Replacements in a nanobody against a DUF2513 domain-containing protein

Target, a DUF2513 domain-containing protein from Bacillaceae: MRRDMELVRKILIDTAEGVSDYNLQLGRYADADVENVRLDEKLIYHIKIMCQKDLLTFKTMDELEGDCKIFDVELTWEGQDYLSAIEDDTIWNKTKGIAKEKGLEIAKISFEVVKNLAIQQSKKMLGIE

Starting nanobody, numbered sequentially along the chain: QVQLVESGGGLVQPGGSLRLSCVASGFTFLSLLDNWFRQAPGKEREFVAGVEIIDGSTYYADSVKGRFTVSRDDAKNTVYLQMNSLKPEDTGVYYCKRRDLRTGLDLWGQGTQVTVSS

Here is the predicted structure of the unmutated complex.
């Protein structure tokens, strides 16, 4: 499963706006809910790697039938700093555009380089060195 | 509070086209998948089409593949269903559905009637 930076960014924004709980369906259906299970696995994977990168903290509780509750999702100091760099849609779209013009997918470059590119675009738009 | 409102249904002749819309209002991070379902009189609701919110991947029931196209406008938080080459068997009430990730519960719209008849 590859890192999806759009989902990372959305999780940061939603958490800052007060979303702290998720009720997920993990690994339990062979019917019309298969896409929900796959997408919920993608969501918790991103929350876990964002925690490993020290962007957020969270807790889990396993429920019956393979469901999972994620709760107390909170941004760390580093998570707030990263969010500040990429939160603006205009800055974000310009940052992605620069990576694409250089033949790079934004998911394949380090979080620090993405942050620095976004900060550079913010300074450029404001006319600040 | 999230609300889902469908529109665009109506009466159309066989072979005709309709475009349904579903507008969602409320918080932005509620679901990862927008779905269309339909229900014919006396039958259970059935899946029609779906689109992933983040990467745009689409899914279709076999009965509508090649005739229907699902899409999203992220800025308007709206999902569309373009229905072409409509058949009498497509008649029913069409619902949009999203799962509210915070509660784990399904959110359904009120539905819009589609009638394919000569």
């Amino acid at each position: 499963m590859r890192r999806d930076m759009e989902l990372v960014r959305k999780i940061l924004i939603d958490t800052a706006e007060g979303v702290s709980d998720y009720n997920l369906q993990l690994g339990r259906y062979a019917d019309a809910d298969v896409e929900n299970v796959r997408l919920d696995e993608k969501l918790i994977y991103h929350i876990k790697i964002m925690c490993q990168k020290d962007l957020l903290t969270f807790k889990t509780m396993d429920e019956l039938e393979g469901d999972c509750k994620i709760f107390d999702v909170e941004l760390t100091w580093e998570g707030q700093d990263y969010l500040s760099a990429i939160e603006d849609d205009t800055i974000w779209n310009k940052t992605k555009g620069i990576a694409k013009e250089k033949g790079l997918e934004i998911a394949k470059i380090s979080f620090e380089v993405v942050k620095n590119l976004a900060i550079q675009q913010s300074k450029k738009m404001l006319g600040i060195e | 509070q999230v609300q889902l409102v469908e529109s665009g249904g109506g009466l159309v002749q066989p072979g005709g086209s309709l475009r349904l819309s579903c507008v969602a209002s409320g918080f932005t991070f509620l679901s990862l998948l927008d779905n269309w379902f339909r229900q014919a009189p006396g039958k259970e609701r059935e899946f029609v089409a779906g689109v992933e919110i983040i990467d745009g991947s689409t899914y279709y029931a076999d009965s509508v593949k090649g005739r229907f196209t699902v899409s999203r406008d992220d800025a308007k938080n709206t999902v569309y269903l373009q229905m072409n080459s409509l058949k009498p068997e497509d008649t029913g009430v069409y619902y949009c559905k999203r799962r509210d990730l915070r509660t784990g519960l399904d959110l359904w719209g009120q539905g819009t009637q589609v009638t394919v008849s000569s």

All structures here are modelled and all effects on binding are predictions, not measurements.

1. The variant with phenylalanine 29 to asparagine, tyrosine 59 to tryptophan, arginine 99 to tyrosine and glycine 104 to histidine is expected to bind far more weakly than the starting design. Beforehand, the binder's Arg99 in CDR3 forms a salt bridge with target Asp40, and its Tyr59 in CDR2 rests against target Glu35 and hydrogen-bonds to Arg38. Binder Phe29 and Gly104 only graze the target. The variant has no reliable placement. Losing the charge pair is a plausible cause, but the four replacements cannot be separated.

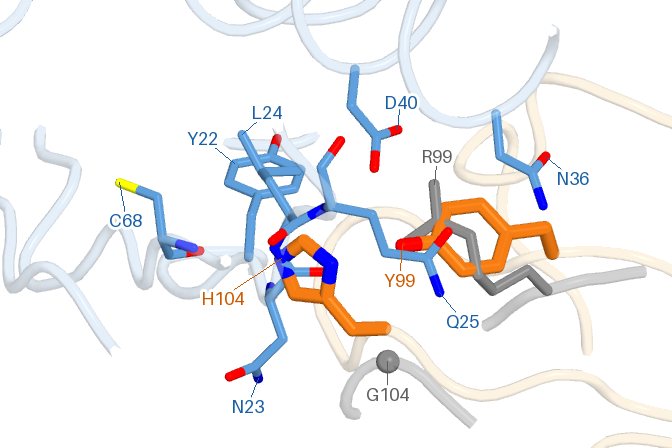
Arginine 99 to tyrosine and glycine 104 to histidine, laid onto the earlier pose, with old side chains gray, new ones orange and target residues, including Asn23, Gln25 and Asp40, blue. Throughout, dashed lines are the polar contacts of just the one model drawn; a bond that most other predictions lack is treated as absent in the text.

2. Consider glutamate 52 to tyrosine. It hurts predicted binding, so the starting design stays. In CDR2, Glu52 pairs with target Arg38 and lies against Leu39. The tyrosine keeps the Leu39 contact, reaches target Lys42 and hydrogen-bonds to Asp4, but the salt bridge goes, as does the bond from binder Tyr59 to Arg38. Binder Asp55 also ends up near the like-charged target Asp4. These costs seem to outweigh the new contacts.

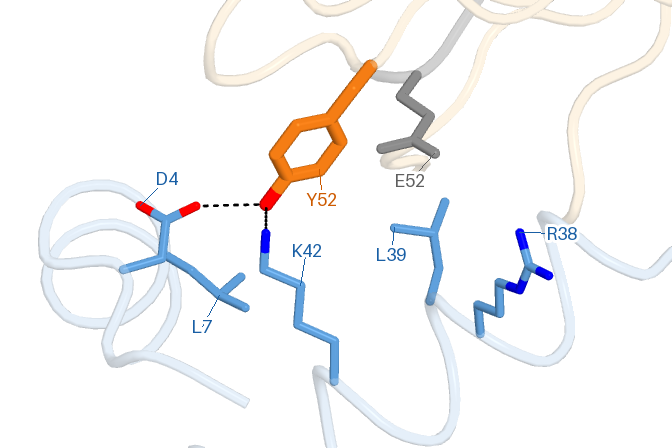
Glutamate 52 to tyrosine, with target Asp4, Arg38, Leu39 and Lys42.

3. As for leucine 33 to tyrosine, glutamate 52 to valine, serine 57 to tyrosine and leucine 101 to tyrosine, the nanobody ends up with better predicted binding, and all four are carried forward. In CDR1, Leu33 meets only target Leu39, whereas Tyr33 also contacts Asn36 and hydrogen-bonds to Asp40. In CDR3, Tyr101 retains the leucine's backbone bond to target Asn23, settles against Tyr22, Leu24 and Leu43, and also bonds to Asp40. Tyrosine plausibly suits this patch by offering a ring to the nonpolar side chains and a hydroxyl to the carboxylate. Binder Val52 gives up the salt bridge but stays on target Leu39, while binder Tyr57 makes only glancing contact. The pose shifts, bringing binder Asn35 into a hydrogen bond with target Asn36 and breaking the one between binder Tyr59 and target Arg38. No single replacement can take the credit.

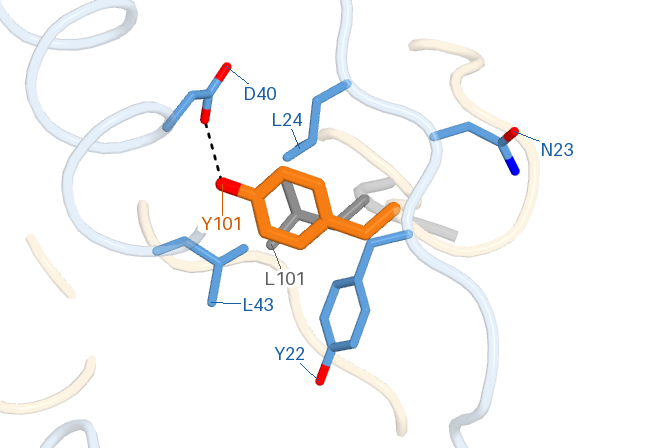
Leucine 101 to tyrosine, with target Tyr22, Asn23, Leu24, Asp40 and Leu43.

4. For tyrosine 59 to threonine, predicted affinity is far lower than for the best design so far. In the shifted pose, binder Tyr59 lies across target Glu35 and Leu39 and hydrogen-bonds to Asn36. Threonine also has a hydroxyl but is probably too short to make these contacts. No dependable complex emerges, and Tyr59 stays.

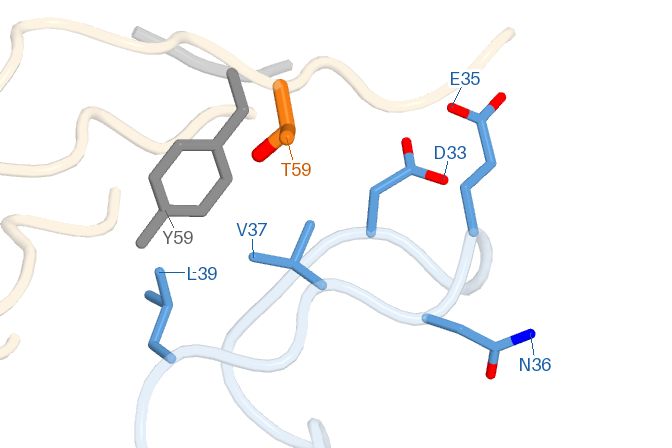
Tyrosine 59 to threonine, with target Glu35, Asn36 and Leu39.

5. The variant with serine 31 to tyrosine, isoleucine 54 to valine, tyrosine 59 to histidine and lysine 97 to glycine is predicted to bind much more weakly than the best design so far, and is dropped. Binder Ile54 sits against Glu6, Leu7 and Lys10 on a target helix, where valine would offer less surface. Binder Ser31 and Lys97 have only marginal contacts at this stage. The variant's placement is uncertain, and although losing Tyr59 fits round 4, any of the replacements could contribute.

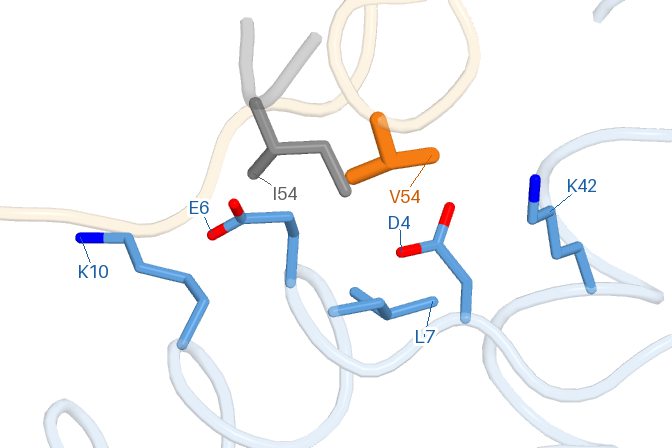
Isoleucine 54 to valine, with target Glu6, Leu7 and Lys10.

6. Take phenylalanine 29 to arginine, tyrosine 57 to arginine, tyrosine 59 to arginine and arginine 99 to leucine. Together they badly hurt predicted binding, leave no credible pose and are discarded. They remove the binder's Phe29 ring from target Glu17 and Val19, its Tyr59 ring from Glu35 and Leu39, and its Arg99 salt bridge to Asp40. Extra positive charge near acidic target residues apparently does not make up for this.

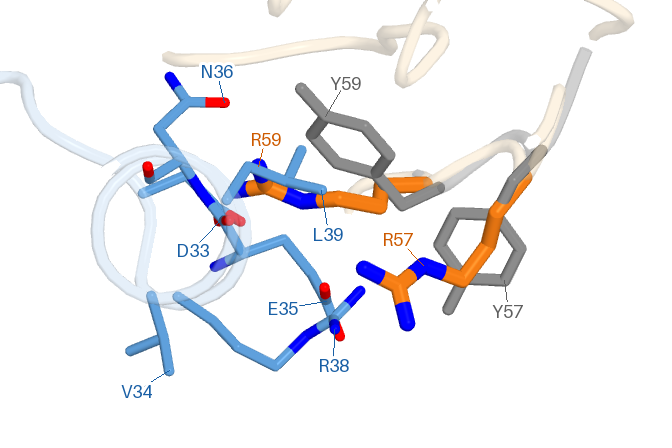
Tyrosine 59 to arginine and tyrosine 57 to arginine, laid onto the earlier pose, with target Glu35, Asn36, Arg38 and Leu39.

7. As for arginine 102 to lysine, the nanobody ends up binding better in the prediction, and this becomes the best design so far. At this CDR3 position, both residues are positively charged and both hydrogen-bond through the backbone to target Asn23. The contacts do not explain the gain.

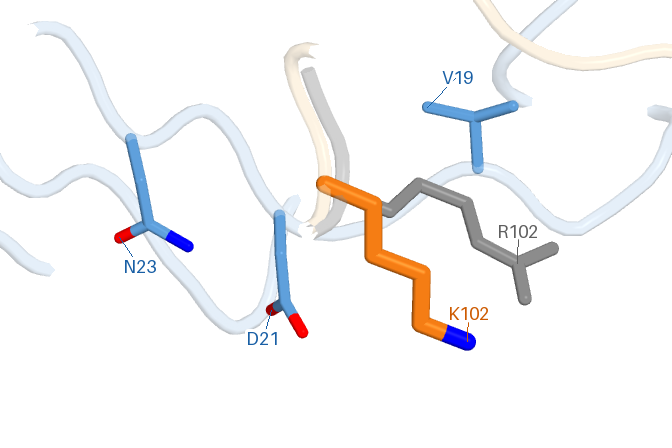
Arginine 102 to lysine, with target Val19, Asp21 and Asn23.

8. With leucine 30 to lysine, tyrosine 57 to tryptophan, tyrosine 59 to lysine and tyrosine 101 to serine, computed affinity is far below that of the best design so far, which stands. There, binder Leu30 nestles against target Asp14, Val19 and Tyr22, and binder Tyr57 leans on target Glu35. The variant cannot be placed with confidence. Serine is presumably too small to cover the target's Tyr22, Leu24 and Leu43 as Tyr101 does, but the simultaneous loss of binder Tyr59 clouds that reading.

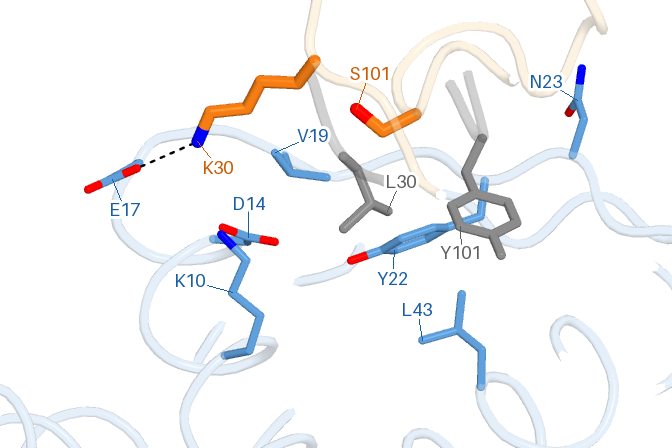
Tyrosine 101 to serine and leucine 30 to lysine, with target Asp14, Val19, Tyr22 and Leu43.

9. The asparagine 35 to histidine variant is expected to show far weaker binding than the best design so far. Binder Asn35, in CDR1, hydrogen-bonds to target Asn36. Histidine can also make hydrogen bonds, but its bulkier ring may not fit where the amide does. There is no trustworthy pose to check this against, and Asn35 is retained.

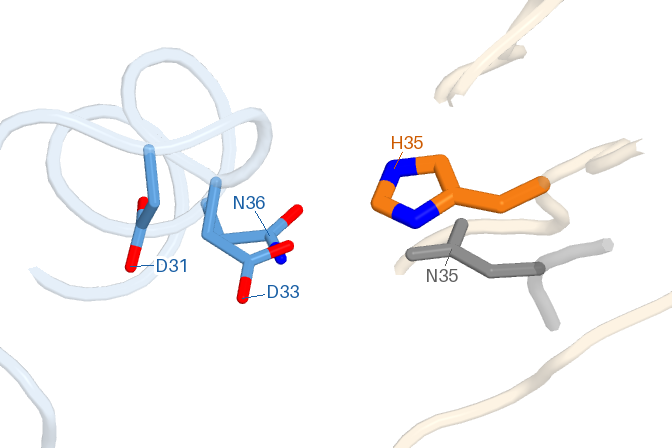
Asparagine 35 to histidine, with target Asp31, Asp33 and Asn36.

10. Consider leucine 32 to glutamate, tyrosine 33 to valine, arginine 99 to asparagine and threonine 103 to valine. They sharply reduce predicted binding and are not kept. In the best design so far, binder Leu32 contacts target Leu39, binder Tyr33 bonds to Asp40, and binder Arg99 forms salt bridges with Asp31 and Asp40. Binder Thr103 just brushes target Asn23. No convincing complex results, perhaps because the variant puts a charge beside a leucine and deprives both aspartates of partners.

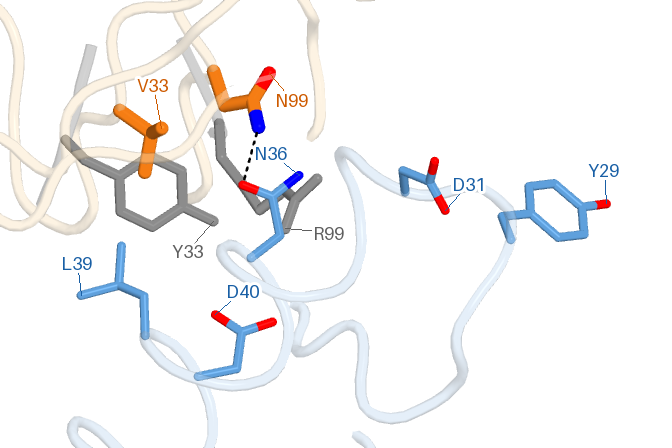
Tyrosine 33 to valine and arginine 99 to asparagine, with target Tyr29, Asp31, Leu39 and Asp40.

11. For tyrosine 59 to phenylalanine, modelled affinity is lower than for the best design so far, so the tyrosine stays. The new ring still covers target Glu35 and Leu39 and also meets Asp33, but without a hydroxyl it loses the bond to Asn36. The setback is smaller than with threonine in round 4, suggesting that the ring helps hold the pose and the hydroxyl at its tip adds to that.

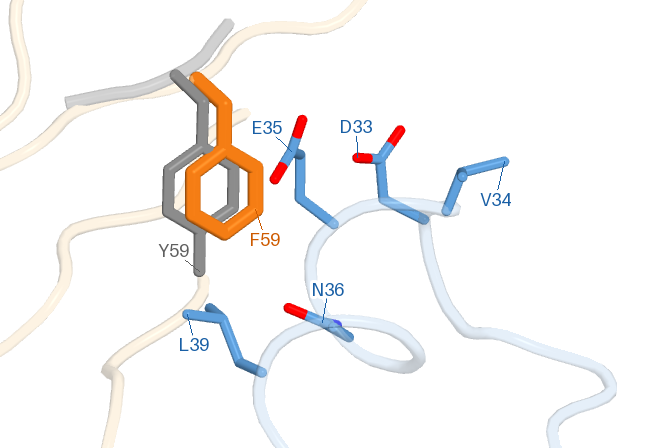
Tyrosine 59 to phenylalanine, with target Asp33, Glu35, Asn36 and Leu39.

12. As for leucine 30 to histidine, leucine 32 to phenylalanine, asparagine 35 to alanine and tyrosine 101 to phenylalanine, predicted binding ends up far worse, and none is adopted. Alanine cannot make binder Asn35's bond to target Asn36, and phenylalanine lacks the hydroxyl that binder Tyr101 offers to Asp40. Rings also replace both CDR1 leucines at the interface. With no settled pose, lost hydrogen bonds and poor fit are both possible explanations.

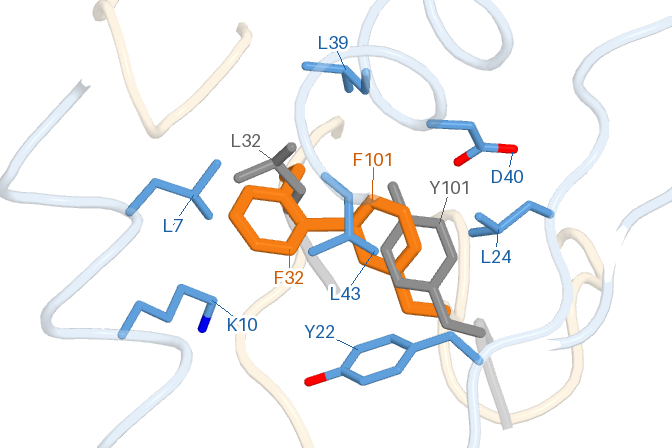
Tyrosine 101 to phenylalanine and leucine 32 to phenylalanine, with target Tyr22, Leu24, Leu39, Asp40 and Leu43.

13. The glycine 104 to leucine variant is predicted to bind far more weakly than the best design so far, and is set aside. Binder Gly104, in CDR3, makes a backbone hydrogen bond to target Tyr29. Glycine allows close approach and unusual backbone angles, so leucine may crowd the site or reshape the loop, though the modelled complex is too uncertain to say which.

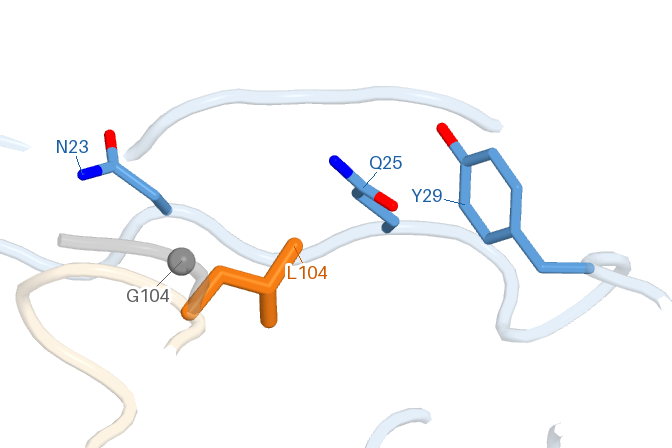
Glycine 104 to leucine, with target Asn23, Gln25 and Tyr29.

14. Take leucine 30 to methionine, tyrosine 33 to arginine, tyrosine 57 to lysine and lysine 102 to arginine. They greatly weaken predicted binding, and the best design so far is unchanged. Flexible, charged side chains replace the binder's Tyr33 ring on target Asn36, Leu39 and Asp40 and its Tyr57 ring on Glu35, and round 7 is undone. No reliable pose is found. As in round 6, positive charge seems a poor substitute for aromatic packing, although this round does not isolate that effect.

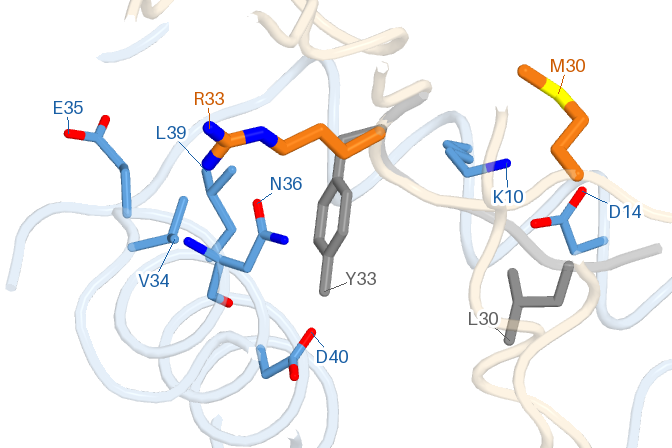
Tyrosine 33 to arginine and leucine 30 to methionine, laid onto the earlier pose, with target Asp14, Asn36, Leu39 and Asp40.

15. For leucine 32 to glycine, computed affinity is far lower than for the best design so far, and the leucine stays. Binder Leu32 makes a nonpolar contact with target Leu39. Glycine removes that side chain and may loosen CDR1, and either effect could explain why the variant has no well-defined placement.

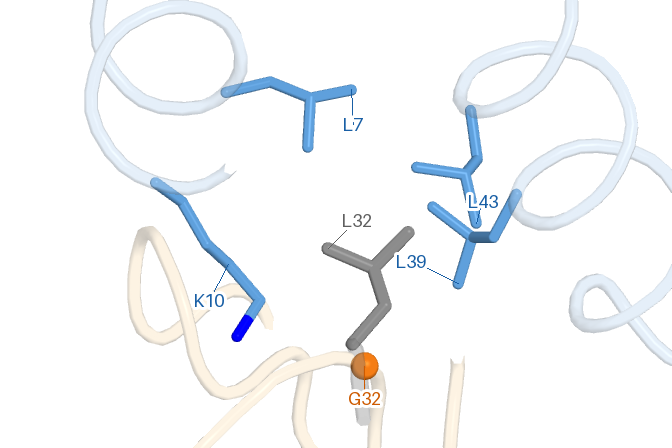
Leucine 32 to glycine, laid onto the earlier pose, with target Leu7, Lys10, Leu39 and Leu43.

The best design overall comes from round 7 and carries leucine 33 to tyrosine, glutamate 52 to valine, serine 57 to tyrosine, leucine 101 to tyrosine and arginine 102 to lysine. It is predicted to bind far better than the start, with moderate confidence in its modelled interface.

Final nanobody: QVQLVESGGGLVQPGGSLRLSCVASGFTFLSLYDNWFRQAPGKEREFVAGVVIIDGYTYYADSVKGRFTVSRDDAKNTVYLQMNSLKPEDTGVYYCKRRDYKTGLDLWGQGTQVTVSS

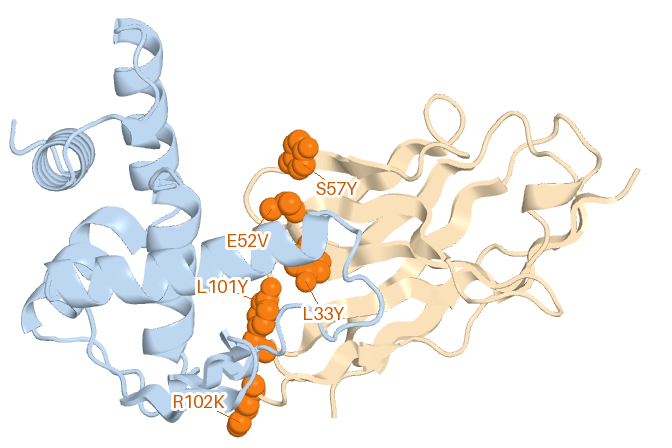
The whole final complex, with the target pale blue, the binder pale orange and the side chains that differ from the start as orange spheres.

The predictions favor a binder that combines packing around target Leu39 and Leu43 with polar partners for target Asn36 and Asp40. Tyrosines at binder positions 33, 59 and 101 supply both, with the most direct evidence at 59. Single replacements also support leucine at 32, asparagine at 35, glycine at 104 and lysine over arginine at 102. Less directly, the models favor nonpolar side chains at binder positions 30, 52 and 54, along with Lys97 and Arg99 facing target Asp31, with the arginine also reaching Asp40. They argue against shortening binder Tyr59 or removing its hydroxyl, stripping the side chain from position 32, and adding bulk at 35 or 104. Trading interface tyrosines for positive residues also looks unfavorable despite the acidic target surface, though that evidence comes only from combined replacements.